Researcher: The target is a DUF3293 domain-containing protein from Corallococcus: MRDARRTTLHAAFKATGYVVRPHPLVGGRKHVLRVDALHPDLDAALAAHGFTTWAFLTAWNPRAHSRPLRTNARLQRRLLTLLEAQGHPSVSAVGVAEDRRWFEESLFVPGLSRDEALRMGHLFDQEAVLWGAVGGAAELVMCREPARS

The starting nanobody, numbered sequentially along its chain, is: EVQLVESGGGLVQPGGSLRLSCAASGRTFSDYTMGWYRQAPGKGRELVAGINWSGDIAGYADSVKGRFTISRDNAKNTLYLQMNSLRPEDTAVYYCAFGYTGRHLDDPDAWDYWGQGTLVTVSS

Predicted complex (target, then binder):
Amino acid sequence: MRDARRTTLHAAFKATGYVVRPHPLVGGRKHVLRVDALHPDLDAALAAHGFTTWAFLTAWNPRAHSRPLRTNARLQRRLLTLLEAQGHPSVSAVGVAEDRRWFEESLFVPGLSRDEALRMGHLFDQEAVLWGAVGGAAELVMCREPARS
Amino acid sequence: EVQLVESGGGLVQPGGSLRLSCAASGRTFSDYTMGWYRQAPGKGRELVAGINWSGDIAGYADSVKGRFTISRDNAKNTLYLQMNSLRPEDTAVYYCAFGYTGRHLDDPDAWDYWGQGTLVTVSS
Repeated sequence: MRDARRTTLHAAFKATGYVVRPHPLVGGRKHVLRVDALHPDLDAALAAHGFTTWAFLTAWNPRAHSRPLRTNARLQRRLLTLLEAQGHPSVSAVGVAEDRRWFEESLFVPGLSRDEALRMGHLFDQEAVLWGAVGGAAELVMCREPARS
Repeated sequence: EVQLVESGGGLVQPGGSLRLSCAASGRTFSDYTMGWYRQAPGKGRELVAGINWSGDIAGYADSVKGRFTISRDNAKNTLYLQMNSLRPEDTAVYYCAFGYTGRHLDDPDAWDYWGQGTLVTVSS
């Protein structure tokens, strides 16, 4: 059973800092997001642009197995191209471990619905995505389990 | 194909400074995290520092924090390690690493490419 690996990944995701780099759509400043936290400054910036939801996602390392850089770069470009084709803006982002000895290039996507974020996570074989409603806490959404209603 | 060439090693007294460089040839640096590692005689290769492609995030081994600074110049395709307050235990072959795969930096499998190394000897 893969429960121990999944528990370890979940703990790692909860310990991660999800860094959104400065951009006009997020108020021109950096934000650091955490699972289960509220982010009032980000919420205000997003609301000012009319967004009601957001997602933080990556195409790197499908199934949480490392891949060569060239593969990860190609996957991330495919994610960006797909988001652009669907009309979704994106902001450069990076996941950073607490000890700062792990980084993962990512995208912050204002306006992405929870279902859209899950579909992207499934399409790129991700273990989880981070999602939130403006005004709500950031939610770690697991992609490899069906959602529990 | 990427080739990495380290330089700047040499003999230095305790308390001294050195600056290591790693020049990359081949394809562009964009979207690449890079790192410095070292290997003392008879020991395994260990992390010194890593830096993401934009240079805004760096991580360090505890043994070098406050003494070493990793930096990069993307226009020159060059990675740097400024080493201050050098100690005899810093004596090692220093390697640069390229092609970060997203594993923890302590894992030697985190990298696609390695340089050939430059020797730093800290001795009176």

All structures and effects discussed here come from computational prediction, not measurement.

What do R27P in CDR1 and Y100A and H104S in CDR3 do?

Modeller: Together they are expected to help, and this becomes the working design. Binder Y100 hydrogen-bonds to the backbone of target F103, whereas A100 and nearby G102 form backbone bonds with target L69 and R67. S104 gives up histidine's bond to target D99, and P27 loses a faint contact with target R70. Smaller side chains may let CDR3 settle differently, but no single swap can be credited.

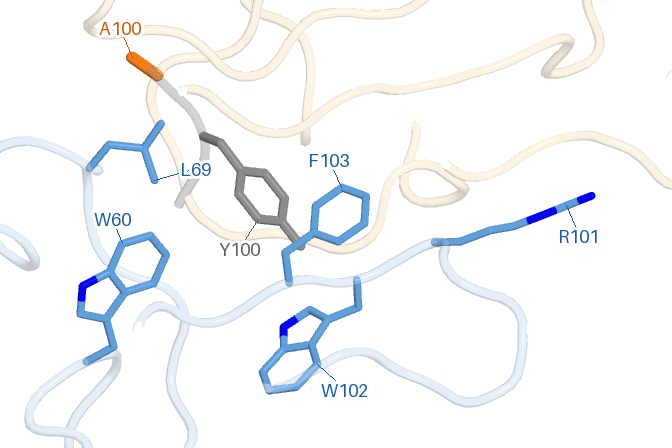
Y100A is shown near target L69 and F103, with the old side chain gray, the new one orange and target residues blue. Each close-up shows one of several predicted models, with close polar atoms joined by dashes; some don't hold up in repeat predictions, and the text doesn't count them.

Researcher: What about L105F, D106G and D107S in CDR3?

Modeller: Predicted affinity is far lower, with no reliable placement of the binder. In the working design, L105 packs against target R101 and F103, D106 forms a salt bridge with that arginine, and D107 has no lasting contact. Disturbing the hold on target R101 is a plausible cause.

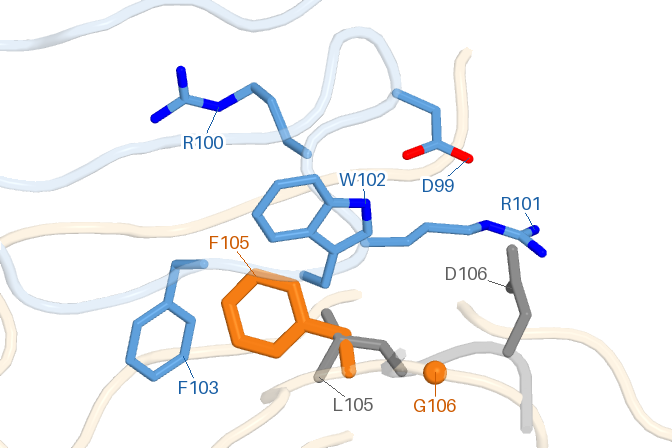
L105F and D106G appear beside target D99, R101 and F103.

Researcher: And N52R, S54L and G59A in CDR2?

Modeller: That design is predicted to bind much worse, and its pose is uncertain. Binder N52 normally rests on target F103, while S54 and G59 only graze the target. All three swaps add bulk, so crowding is possible.

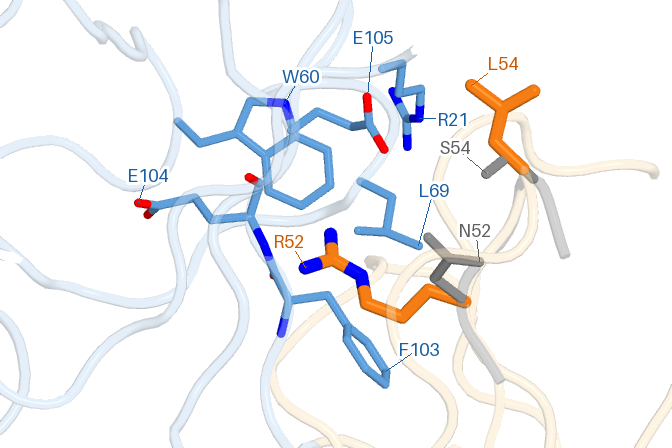
N52R and S54L are overlaid on the earlier design's pose, near target R21, F103 and E105.

Researcher: How do D31T, I57V, G99R and G102S fare, across all three CDRs?

Modeller: They are expected to hurt. Binder S102 adds contacts with target W60, N61 and W102, V57 keeps isoleucine's packing partners, and R99 only brushes target L69. However, T31 loses aspartate's salt bridge to target R70. That loss, or reduced flexibility from replacing two glycines, may outweigh the added contacts.

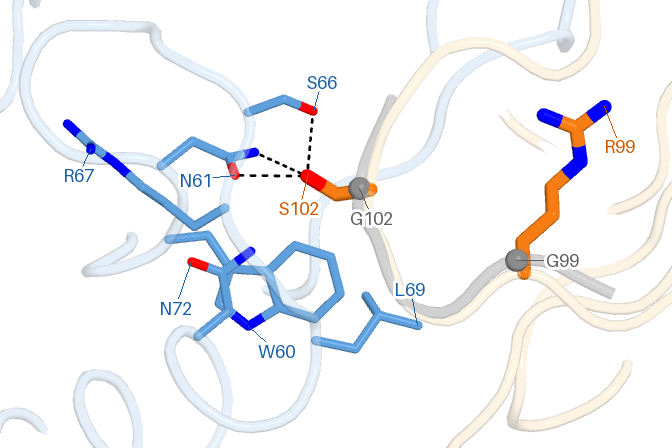
G102S and G99R are drawn with target W60, N61, R67 and L69.

Researcher: What does D56W in CDR2 do alone?

Modeller: It is predicted to destabilize the complex greatly, leaving no dependable pose. Binder D56 forms a salt bridge with target R21. Tryptophan removes the negative charge and adds a large ring, and either could be responsible.

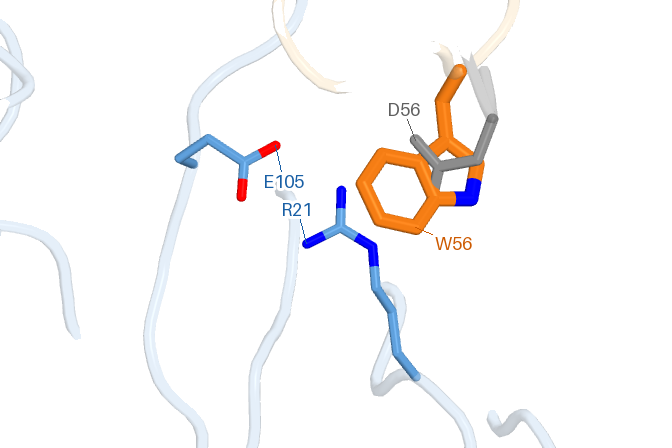
D56W is laid onto the earlier design's pose beside target R21 and E105.

Researcher: And N52M, in the same loop?

Modeller: Predicted affinity is much lower. Methionine keeps the contact with target F103 and also reaches target V94, but binder G102 loses its backbone bond to target R67. The longer side chain may shift the fit, though the contacts don't readily explain so large a drop.

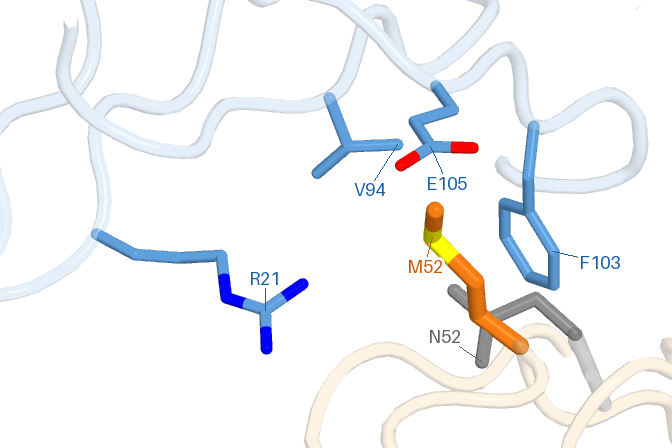
N52M is shown with target V94 and F103.

Researcher: What happens with M34T in CDR1, plus W53K, S54D and I57E in CDR2?

Modeller: This design is predicted to bind better, and all four swaps carry forward. Binder D54 gains a salt bridge to target R21. E57 pairs with target K30 and R100 while still lying against V96 and F103. Binder K53 sits against target E105, as tryptophan does, and position 34 stays out of contact. Better charge matching probably offsets the loss of CDR3's backbone bonds to target L69 and R67.

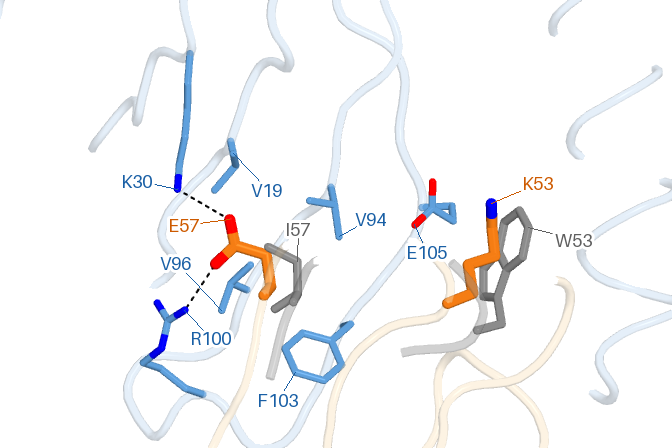
I57E and W53K appear among target K30, V96, R100, F103 and E105.

Researcher: What about D31L, E57I and R103N, one in each CDR?

Modeller: Predicted affinity is about the same, so the working design stays. Binder I57 trades glutamate's salt bridges for contact with target V94. N103 hydrogen-bonds to target N61 and W102, replacing arginine's contact with target S66, and binder position 31 remains peripheral. Gains and losses may cancel, or each may matter little.

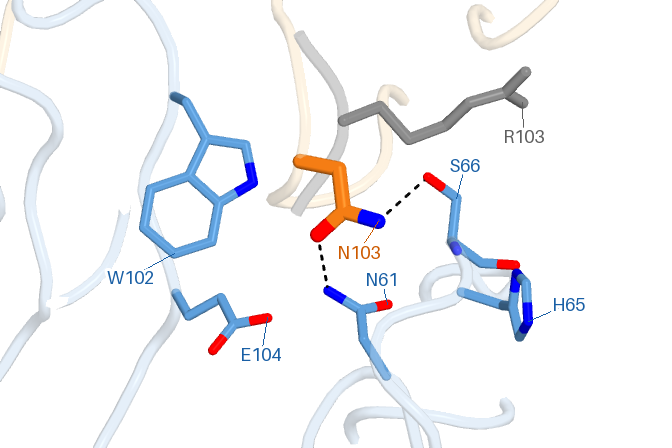
R103N is drawn with target N61, S66 and W102.

Researcher: What if D54S alone restores the starting serine?

Modeller: That is expected to hurt. Aspartate forms a salt bridge with target R21, which serine hardly reaches. This isolates one of the earlier CDR2 swaps and suggests that its negative charge contributes, so D54 stays.

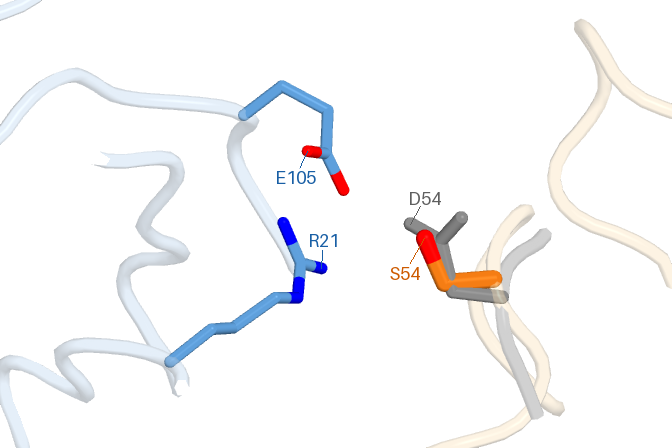
D54S is shown beside target R21 and E105.

Researcher: How about D54T with T101V, S104P and L105P in CDR3?

Modeller: The design is predicted to bind far worse, and no clear arrangement emerges. It removes the charge facing target R21, changes the threonine resting on target W60, and introduces consecutive prolines. Proline restricts the backbone and lacks an amide hydrogen, so it could disrupt the backbone bond between binder L105 and target R101.

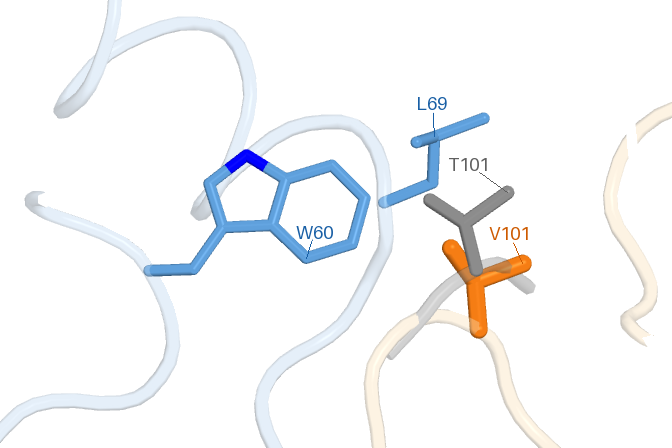
T101V appears near target W60 and L69.

Researcher: And D31I, N52S, K53W and L105F together?

Modeller: They are expected to hurt badly, and the binder's position becomes uncertain. In the working design, D31 skims target L69 and K53 lies against target E105. Binder N52 and L105 both meet target F103, so changing them together may spoil the fit around that ring.

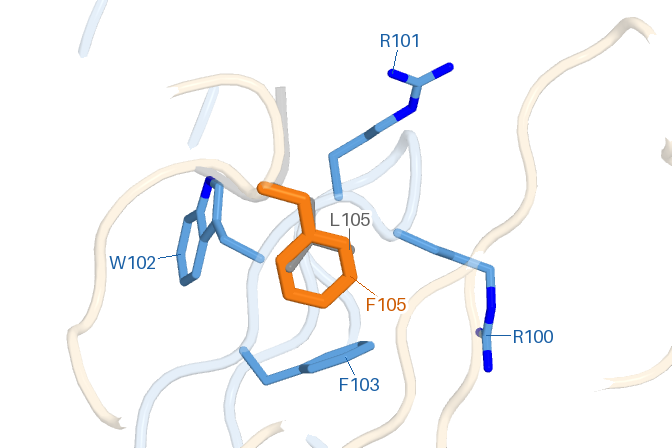
L105F is drawn with target R101 and F103.

Researcher: What does D56E do in CDR2?

Modeller: It leaves predicted affinity essentially unchanged and isn't kept. Glutamate still touches target R21, though without aspartate's salt bridge, and binder E57 gains contact with target V19. Compared with D56W, this suggests that a modestly sized acidic residue matters more than that exact bridge.

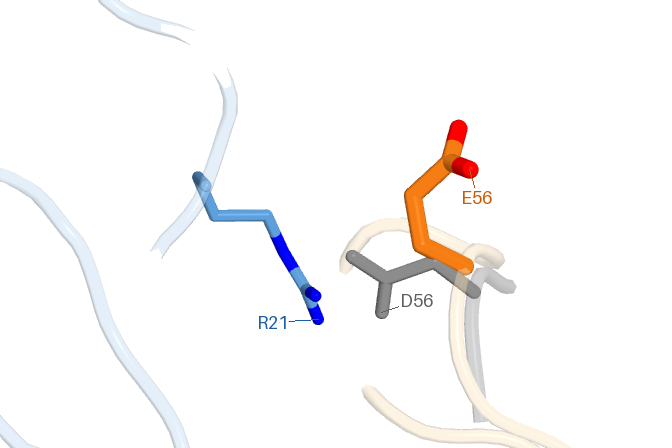
D56E is shown next to target R21.

Researcher: What about I51K, D56Y and A58S in CDR2, with G102N in CDR3?

Modeller: These are predicted to destabilize the complex severely, with no trustworthy pose. Beforehand, binder I51 grazes target F103, while A58 and G102 use their backbones to bond with target R100 and W102. An aromatic ring again replaces the acid facing target R21, echoing D56W, though the other swaps may contribute.

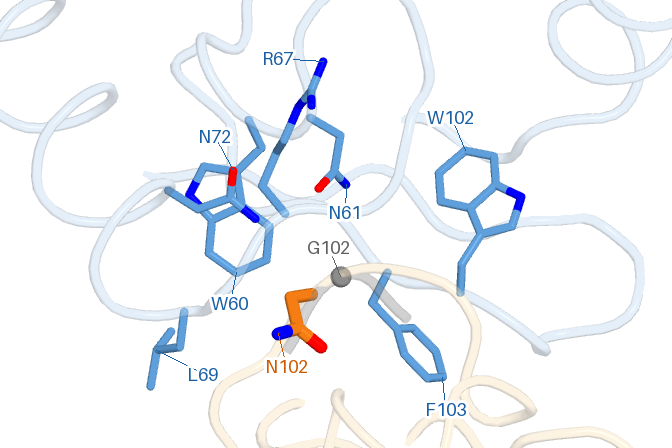
G102N appears among target W60, N61, W102 and F103.

Researcher: And G59R alone, in CDR2?

Modeller: Predicted affinity is far lower, and the binder cannot be placed with confidence. Binder G59 makes a backbone bond with target R100. Arginine probably lacks room at such a close approach, and it would bring positive charge toward target R100 and R101. Crowding would also fit the earlier design containing G59A.

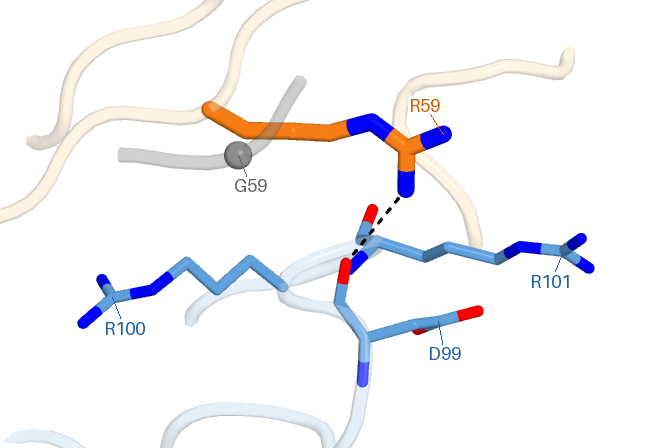
G59R is drawn beside target D99, R100 and R101.

Researcher: How do S104V, L105I and D106S in CDR3 compare with the working design?

Modeller: The nanobody is predicted to bind worse. Its position 104 stays marginal, but I105 loses leucine's backbone bond to target R101 and its packing against R101 and F103. Binder S106 loses the salt bridge to that arginine too. Leucine's shape, aspartate's charge or both seem to matter.

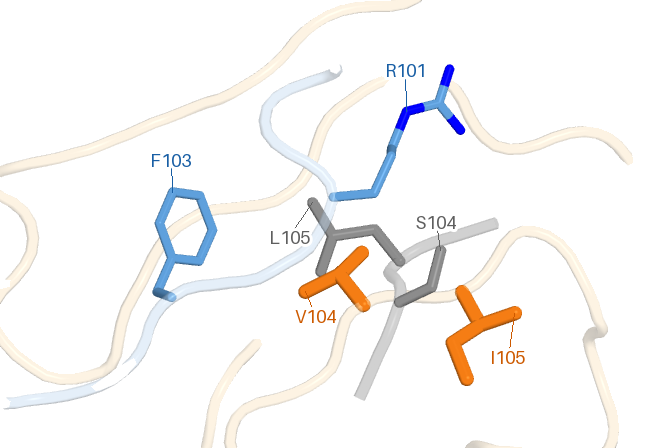
L105I and S104V are shown near target R101 and F103, with the old binder overlaid on the new pose.

Researcher: What about T101E in CDR3?

Modeller: Predicted affinity is much higher, and the swap joins the working design. Threonine packs only against target W60. Glutamate keeps that contact, reaches target F103 and E104, and hydrogen-bonds to the backbone of target E105. Its length and ability to accept a backbone hydrogen bond probably explain the gain, despite the acidic neighbours.

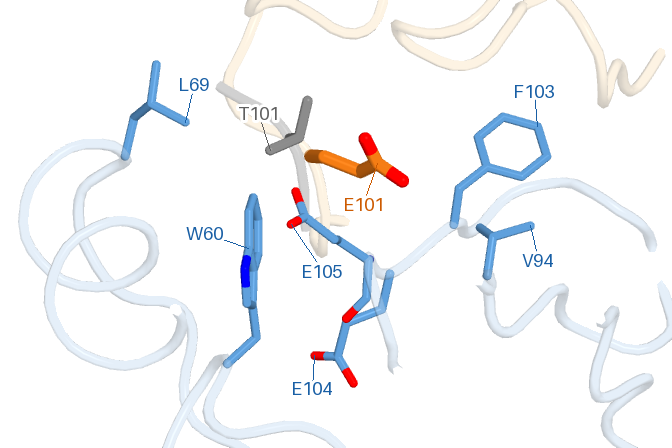
T101E appears with target W60, F103, E104 and E105.

Researcher: And A58T in CDR2?

Modeller: It is expected to make little difference, so alanine stays. Both residues bond to target R100 through their own backbone, which may be why the side-chain change is tolerated.

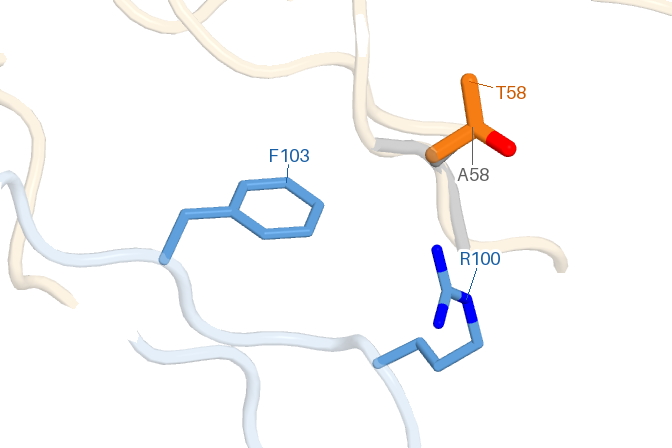
A58T is shown near target R100 and F103.

Researcher: Which design is best overall?

Modeller: The one carrying R27P, M34T, W53K, S54D, I57E, Y100A, T101E and H104S. It is predicted to bind far better than the start, with a confidently modelled interface.

Its sequence is: EVQLVESGGGLVQPGGSLRLSCAASGPTFSDYTTGWYRQAPGKGRELVAGINKDGDEAGYADSVKGRFTISRDNAKNTLYLQMNSLRPEDTAVYYCAFGAEGRSLDDPDAWDYWGQGTLVTVSS

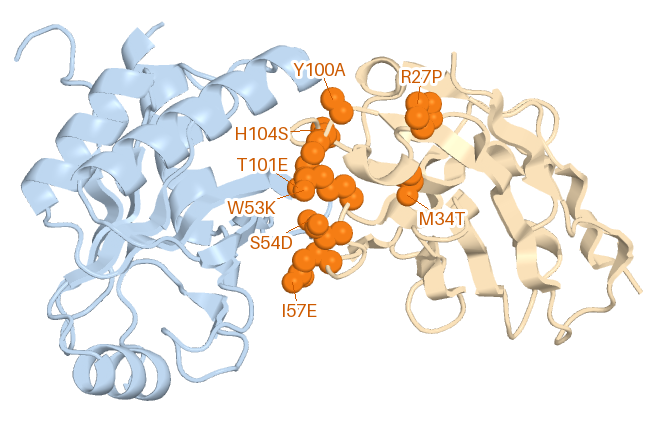
The whole final complex shows the target in pale blue and the binder in pale orange, with side chains that differ from the start as orange spheres.

Researcher: What does this target want from a binder?

Modeller: The predictions favor close packing around target F103, with acidic side chains meeting the basic residues nearby. In the binder's CDR3, glutamate at 101 gives the clearest gain, reaching the backbone of the target's strand. Leucine at 105 and aspartate at 106 hold target R101, although their evidence comes from combined swaps.

In CDR2, the predictions favor asparagine at 52 against target F103, aspartate at 54 and either acid at 56 facing target R21, and glycine at 59. Binder K53 pairs with target E105 in the final design, and binder E57 with target K30 and R100, but neither has an isolated benefit.

They argue against methionine at binder position 52, serine at 54, large aromatics at 56 and arginine at 59. Every design replacing binder L105 or G102 is also predicted to bind worse, so both are best left in place.